The target is cysteine desulfurase.

Target sequence: MRSNQSGLLGSTVKYAVSDEAKRYTMLDNFFEQTPRGNFQYERVLSPRGHDQSAPKLKISVSKDFSELTINAVTQSGLRKIDLYKKDDRQEAREFAEYVLDDLVEQGVLVKAEA

Starting minibinder sequence: QRRRRRRRYRGQREGESDQEFLLREYRQEIRLSGRFLANLARRRGTSAEALREARQNFNFYVEQYRRAAAQ

Co-folded model of the target and the binder:
Amino acid sequence: MRSNQSGLLGSTVKYAVSDEAKRYTMLDNFFEQTPRGNFQYERVLSPRGHDQSAPKLKISVSKDFSELTINAVTQSGLRKIDLYKKDDRQEAREFAEYVLDDLVEQGVLVKAEA
Amino acid sequence: QRRRRRRRYRGQREGESDQEFLLREYRQEIRLSGRFLANLARRRGTSAEALREARQNFNFYVEQYRRAAAQ
């Protein structure tokens, strides 16, 4: 399993952590640093920001920037969701893609495949 | 022991003021809600109601940014 690349379940697009990313890059983009030094990102997948029914995007980056995990999960965080499998998740899917594209523009991620 | 600034919001950095955090947060929300709005506006079949809701949401974050900046 490649730990330096990750993508949403069901997506063909994979990402890696940008070679230019630094601690301040992650913190500026709302990643929180864990006690072990790794970085965690979490955001509700809705443009409204407060939708209690929407899935969440979770991104983890190791402290040395060598490992990346991207998942969509339920609001509880307990189950992974395939945003590409059901038609009723189109809004969350598209918003997740906007978030990931924004993180590319902000220097956190790069696309591994065009 | 140095007095440290406590974080009051999820994602707030050490030493970042509440105002600095809110400005940074609302800038991101403006970017994301703006993309959402632009995509709905281009999509065939988008209802006028959906477009109005997306525009209101975008304007909400712009207003919040302006309020935070004026403090």
């Amino acid at each position: 399993m490649r730990s330096n690349q990750s993508g949403l379940l069901g997506s063909t697009v994979k990402y890696a952590v940008s070679d230019e990313a630094k601690r301040y890059t992650m913190l500026d983009n709302f990643f929180e640093q864990t006690p072990r030094g790794n970085f965690q990102y979490e955001r509700v997948l809705s443009p409204r920001g407060h939708d209690q029914s929407a899935p969440k995007l979770k991104i983890s980056v190791s402290k040395d920037f060598s490992e990346l995990t991207i998942n969509a999960v339920t609001q509880s965080g307990l189950r992974k969701i395939d945003l590409y499998k059901k038609d009723d998740r189109q809004e969350a899917r598209e918003f997740a893609e906007y978030v990931l594209d924004d993180l590319v523009e902000q220097g956190v991620l790069v696309k591994a495949e065009a | 022991q140095r007095r440290r600034r406590r974080r009051r919001y999820r994602g707030q950095r050490e030493g970042e003021s509440d105002q600095e955090f809110l400005l940074r947060e609302y800038r991101q929300e403006i970017r994301l809600s703006g993309r959402f709005l632009a995509n709905l506006a281009r999509r065939r079949g988008t209802s006028a109601e959906a477009l109005r809701e997306a525009r209101q949401n975008f304007n909400f974050y712009v207003e919040q940014y302006r309020r935070a900046a004026a403090q």

All structures and changes in binding described here were predicted by computation, and none was confirmed by measurement.

## Mutant 1: R24Y

The binder bearing R24Y was predicted to stick to the target far worse than its parent, the starting design. In the binder's first helix, R24 had hydrogen-bonded to the backbone of target L27 and D28 while resting against D28 and F30. With tyrosine there, no reliable complex emerged. Arginine can donate several hydrogen bonds from one tip, an arrangement that tyrosine probably could not reproduce. The mutation was dropped.

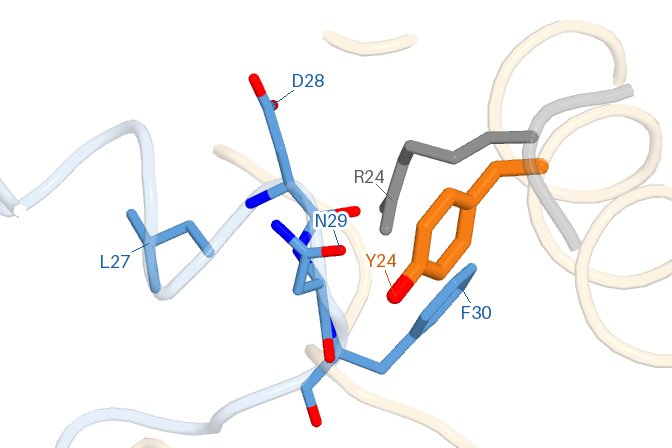
R24Y overlaid on the parent's pose near target L27, D28, N29 and F30, with the old side chain gray, the new one orange and target residues blue. Dashes in these pictures mark polar contacts in a single prediction; the text counts only contacts that most of the models share.

## Mutant 2: R24F

Relative to the parent, R24F seemed to strongly disfavor complex formation in the modelling. The mutant had no convincing placement on the target. Phenylalanine could in principle stack with target F30, but its ring offers no hydrogen bonds to the backbone of L27 and D28, which may explain the loss. R24 stayed.

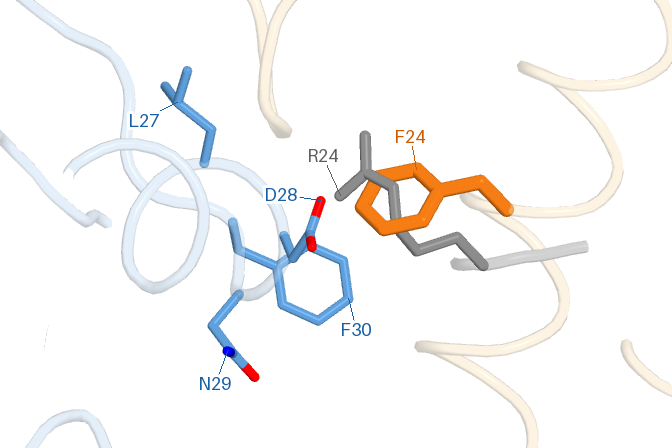
R24F beside target L27, D28, N29 and F30.

## Mutant 3: R13I

The R13I variant was predicted to bind the target far better. In a binder loop, R13 had lain against target L27 and D28 and formed a salt bridge with D28. Isoleucine gave up that bridge and packed against target Y24 and L27. An exposed salt bridge competes with water and often contributes little, so covering a hydrophobic patch was plausibly the better trade. This mutant became the parent.

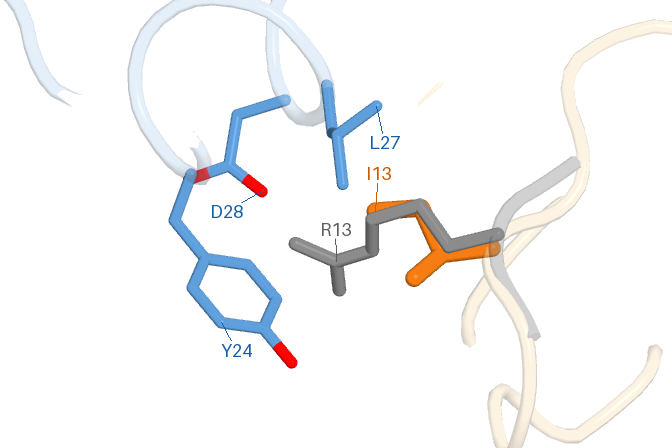
R13I with target Y24, L27 and D28.

## Mutant 4: R31Q

For R31Q, the computed verdict was a large impairment. From the first helix, binder R31 had formed a salt bridge with target D102 and touched Q106. Glutamine is shorter and neutral, and the mutant could not be placed with confidence. This charge pair therefore appeared much harder to spare than the one at binder position 13, and R31 was retained.

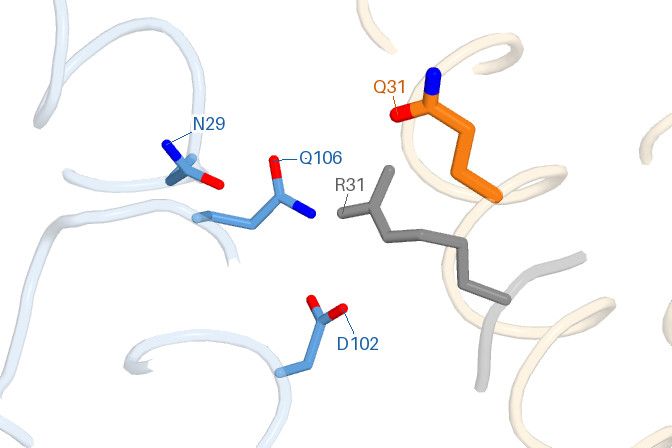
R31Q near target N29, D102 and Q106.

## Mutant 5: G11P

With G11P in place, the binder was expected to bind about as well as the parent. The loop glycine had only grazed target F30 and E32, whereas proline packed against both. Binder R10 also gained contact with F30 but came close to the positively charged target R43. Repulsion or proline's rigid backbone may have cancelled the added packing. The mutation was not kept.

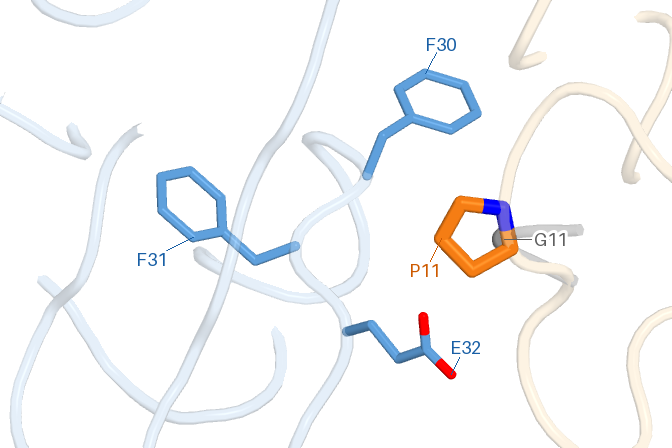
G11P alongside target F30, F31 and E32.

## Mutant 6: Q28R

When introduced into the parent, Q28R improved predicted binding. Both glutamine and arginine at this first-helix position lay against target F30, although arginine also brought its charge near target R43. Elsewhere, binder Y61 gained a hydrogen bond to the backbone of target R48. That bond, or a better fit of the long, flexible side chain over F30, may have outweighed the repulsion. Q28R was carried forward with R13I.

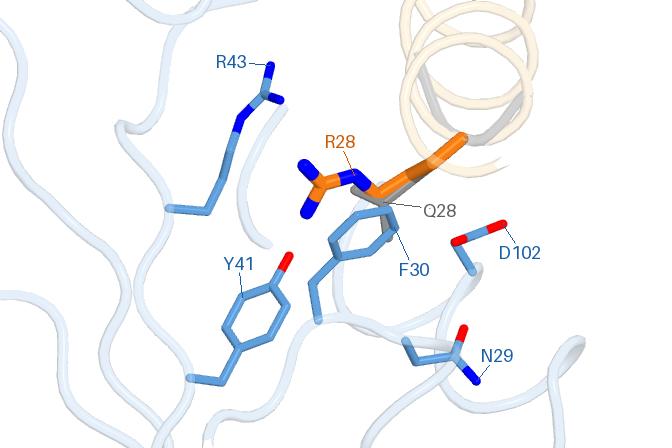
Q28R among target N29, F30, Y41, R43 and D102.

## Mutant 7: R28M

The binder bearing R28M was predicted to stick to the target about as well as the parent. Methionine preserved the contact with target F30 and removed the positive charge near target R43. The tie suggested that charge was not decisive here, and that the useful feature was the flexible nonpolar stretch that both side chains share. The parent kept R28.

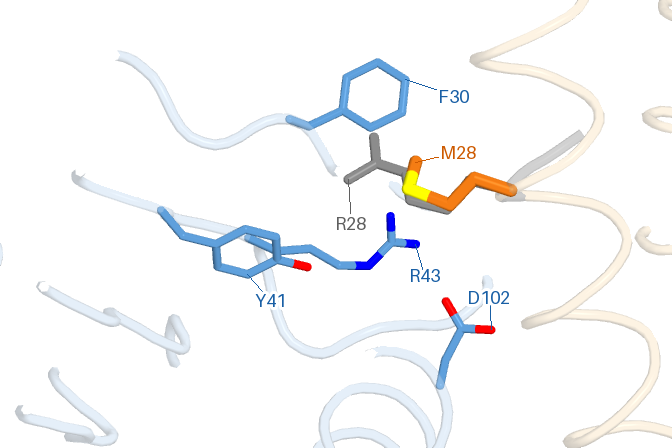
R28M with target F30, Y41, R43 and D102.

## Mutant 8: Y61W

Relative to the parent, Y61W seemed to disfavor formation of the modelled complex. In the binder's second helix, Y61 had hydrogen-bonded to the backbone of target R48. Tryptophan lost that bond and only brushed P47 and R48, presumably because its ring could not put a polar group where the tyrosine hydroxyl had been. A new contact between binder R10 and target E32 did not compensate, and Y61 stayed.

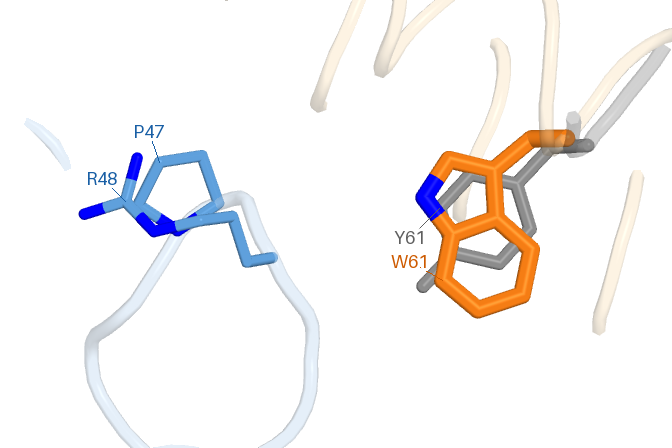
Y61W next to target P47 and R48.

## Mutant 9: G11L

The G11L variant was computed to bind the target better. In this parent, the backbone of G11 had hydrogen-bonded to target E32. Leucine instead packed against F30 and E32, while binder N57 lost contact with target R48. Proline had reached the same two residues without benefit, so leucine may have covered them more fully or left the loop freer to adjust. G11L joined R13I and Q28R in the parent.

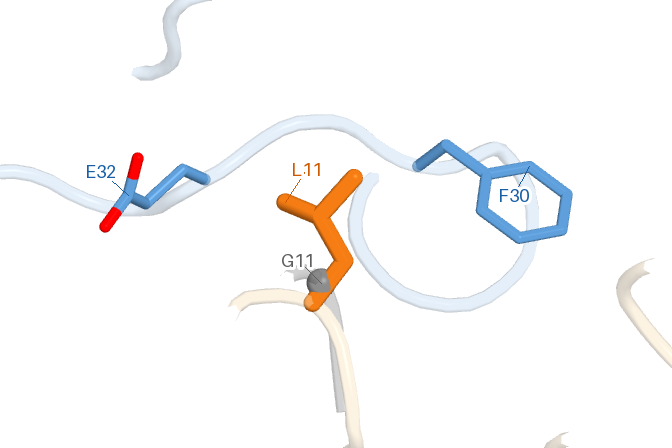
G11L beside target F30 and E32.

## Mutant 10: L32Y

The prediction for L32Y was a severe impairment. Binder L32, in the first helix, had nestled against F95, V99 and D102 on a target helix. No dependable bound arrangement was found for the tyrosine mutant. This largely hydrophobic spot probably had room for leucine but not for a longer, rigid ring with a polar hydroxyl. The mutation was discarded.

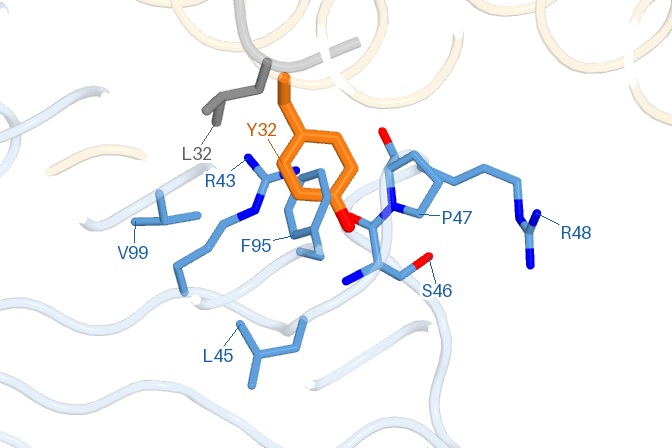
L32Y overlaid on the parent's pose, with target residues including R43, P47, F95 and V99.

## Mutant 11: I13F

With I13F in place, the binder was expected to bind far worse. I13 had packed against target L27, and phenylalanine touched both L27 and D28. Binder F21 and N57 gained contacts with target F30 and R48, respectively, and binder R24 gained a salt bridge to D28. Meanwhile, binder R31 stopped packing against target D102, and binder R35 lost its salt bridge to D101. These mixed changes did not explain so large a drop. I13 was retained.

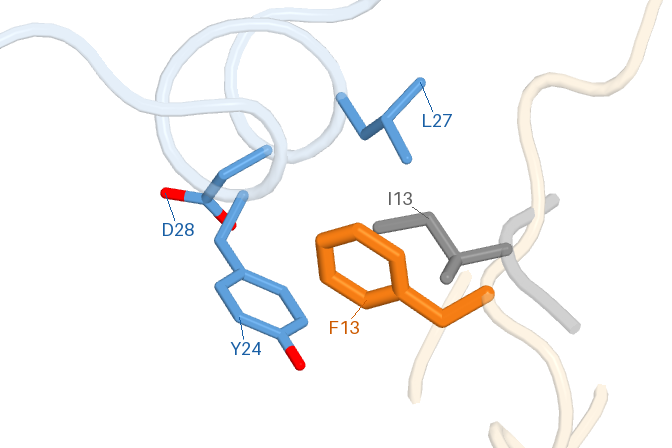
I13F near target Y24, L27 and D28.

## Mutant 12: R24F

When introduced into the current parent, R24F greatly impaired predicted binding, as it had in the starting design. Binder R24 had still held the backbone of target L27 and D28 and leaned on D28 and F30, and its replacement again left no credible complex. The gains at binder positions 11, 13 and 28 had apparently not made those hydrogen bonds dispensable. The parent was unchanged.

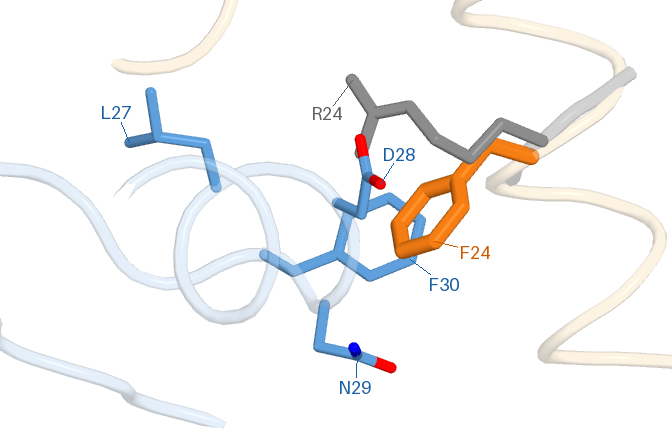
R24F overlaid on the parent's pose beside target L27, D28, N29 and F30.

## Mutant 13: R28H

The binder bearing R28H was predicted to stick to the target less well than the parent. Histidine still touched target F30 and avoided the close approach of like charges, and binder L32 gained contact with target R43. The contacts alone gave no reason for the decline. Perhaps a short, stiff ring fitted over F30 less well than arginine or methionine. R28 remained.

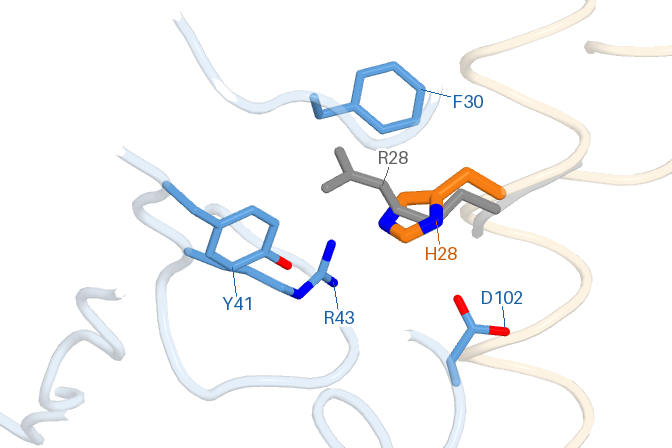
R28H among target F30, Y41, R43 and D102.

## Mutant 14: R10Q

Relative to the parent, R10Q appeared to disfavor complex formation in the prediction. Binder loop residue R10 had formed a salt bridge with target E32, whereas Q10 made only a backbone hydrogen bond to it. The bridge between binder R35 and target D101 also disappeared. Weaker attraction to these acidic residues was a likely cause, and R10 was kept.

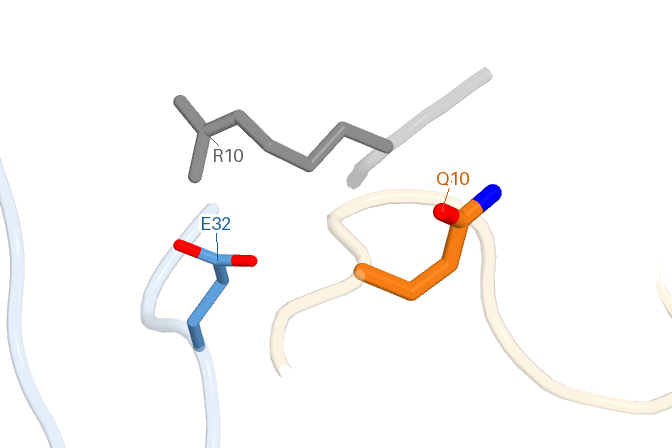
R10Q with target E32.

## Mutant 15: F36L

The F36L variant was predicted to bind the target far worse. From the first helix, binder F36 had spanned target loop residue P47 and helix residues E91 and Y98. The leucine mutant yielded no trustworthy bound structure. Hydrophobicity alone was apparently insufficient, and leucine may have lacked the reach or flat face needed here. The mutation was rejected.

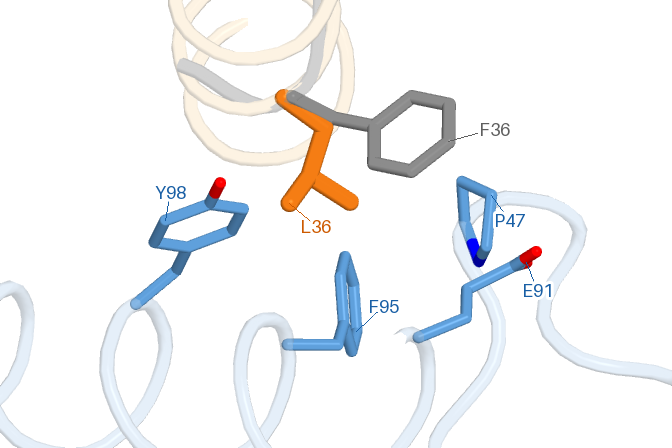
F36L overlaid on the parent's pose near target P47, E91, F95 and Y98.

## Mutant 16: F36R

For F36R, the computed verdict was an improvement. Arginine kept the packing against target P47 and Y98, though not E91. Binder R35 traded its salt bridge with target D101 for simple contact, and binder N57 lost its hydrogen bond to the P47 backbone, so the contacts did not readily explain the gain. Arginine's length and flat guanidinium group may have stood in for the ring, with its charge suiting the acidic target helix. F36R was kept.

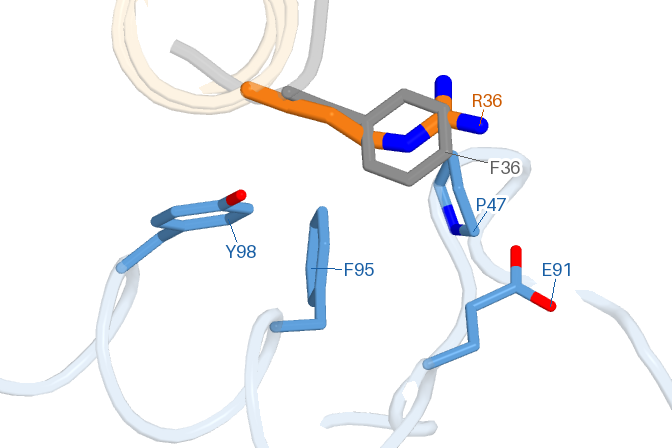
F36R beside target P47, E91, F95 and Y98.

## The resulting design

The best design overall carried G11L+R13I+Q28R+F36R and was predicted to bind far better than the starting design.

Final sequence: QRRRRRRRYRLQIEGESDQEFLLREYRREIRLSGRRLANLARRRGTSAEALREARQNFNFYVEQYRRAAAQ

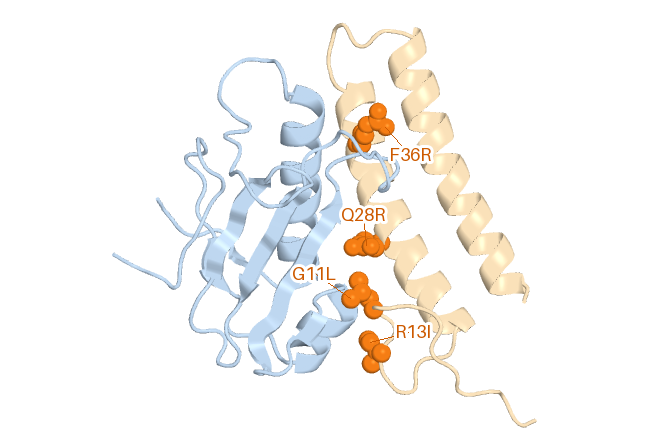
The whole final complex, with the target pale blue, the binder pale orange and the side chains of G11L+R13I+Q28R+F36R as orange spheres.

The predictions favor a binder whose first helix carries most of the interface. They call for arginine at 24 to hydrogen-bond to the backbone of target L27 and D28, arginine at 31 to pair with D102, and leucine at 32 against F95, Y98 and V99. Position 36 seems to need a long side chain with a flat group against target P47 and Y98, with arginine preferred to phenylalanine. Position 28 favors a long, flexible side chain over target F30, either arginine or methionine.

In the binder's loop, the predictions favor arginine at 10 opposite target E32, leucine at 11 against F30 and E32, and isoleucine at 13 on L27. Binder E29, R35 and R43 also formed modelled salt bridges with target R43, E105 and E94, respectively, and binder N39 hydrogen-bonded to Y98, but no mutant tested their importance.

The predictions argue against aromatic residues at binder positions 13, 24 and 32, glutamine at 10 or 31, histidine at 28, leucine at 36 and tryptophan at 61. Overall, they favor aliphatic side chains sized to the target's hydrophobic patches, flanked by arginines that reach its acidic side chains and exposed backbone.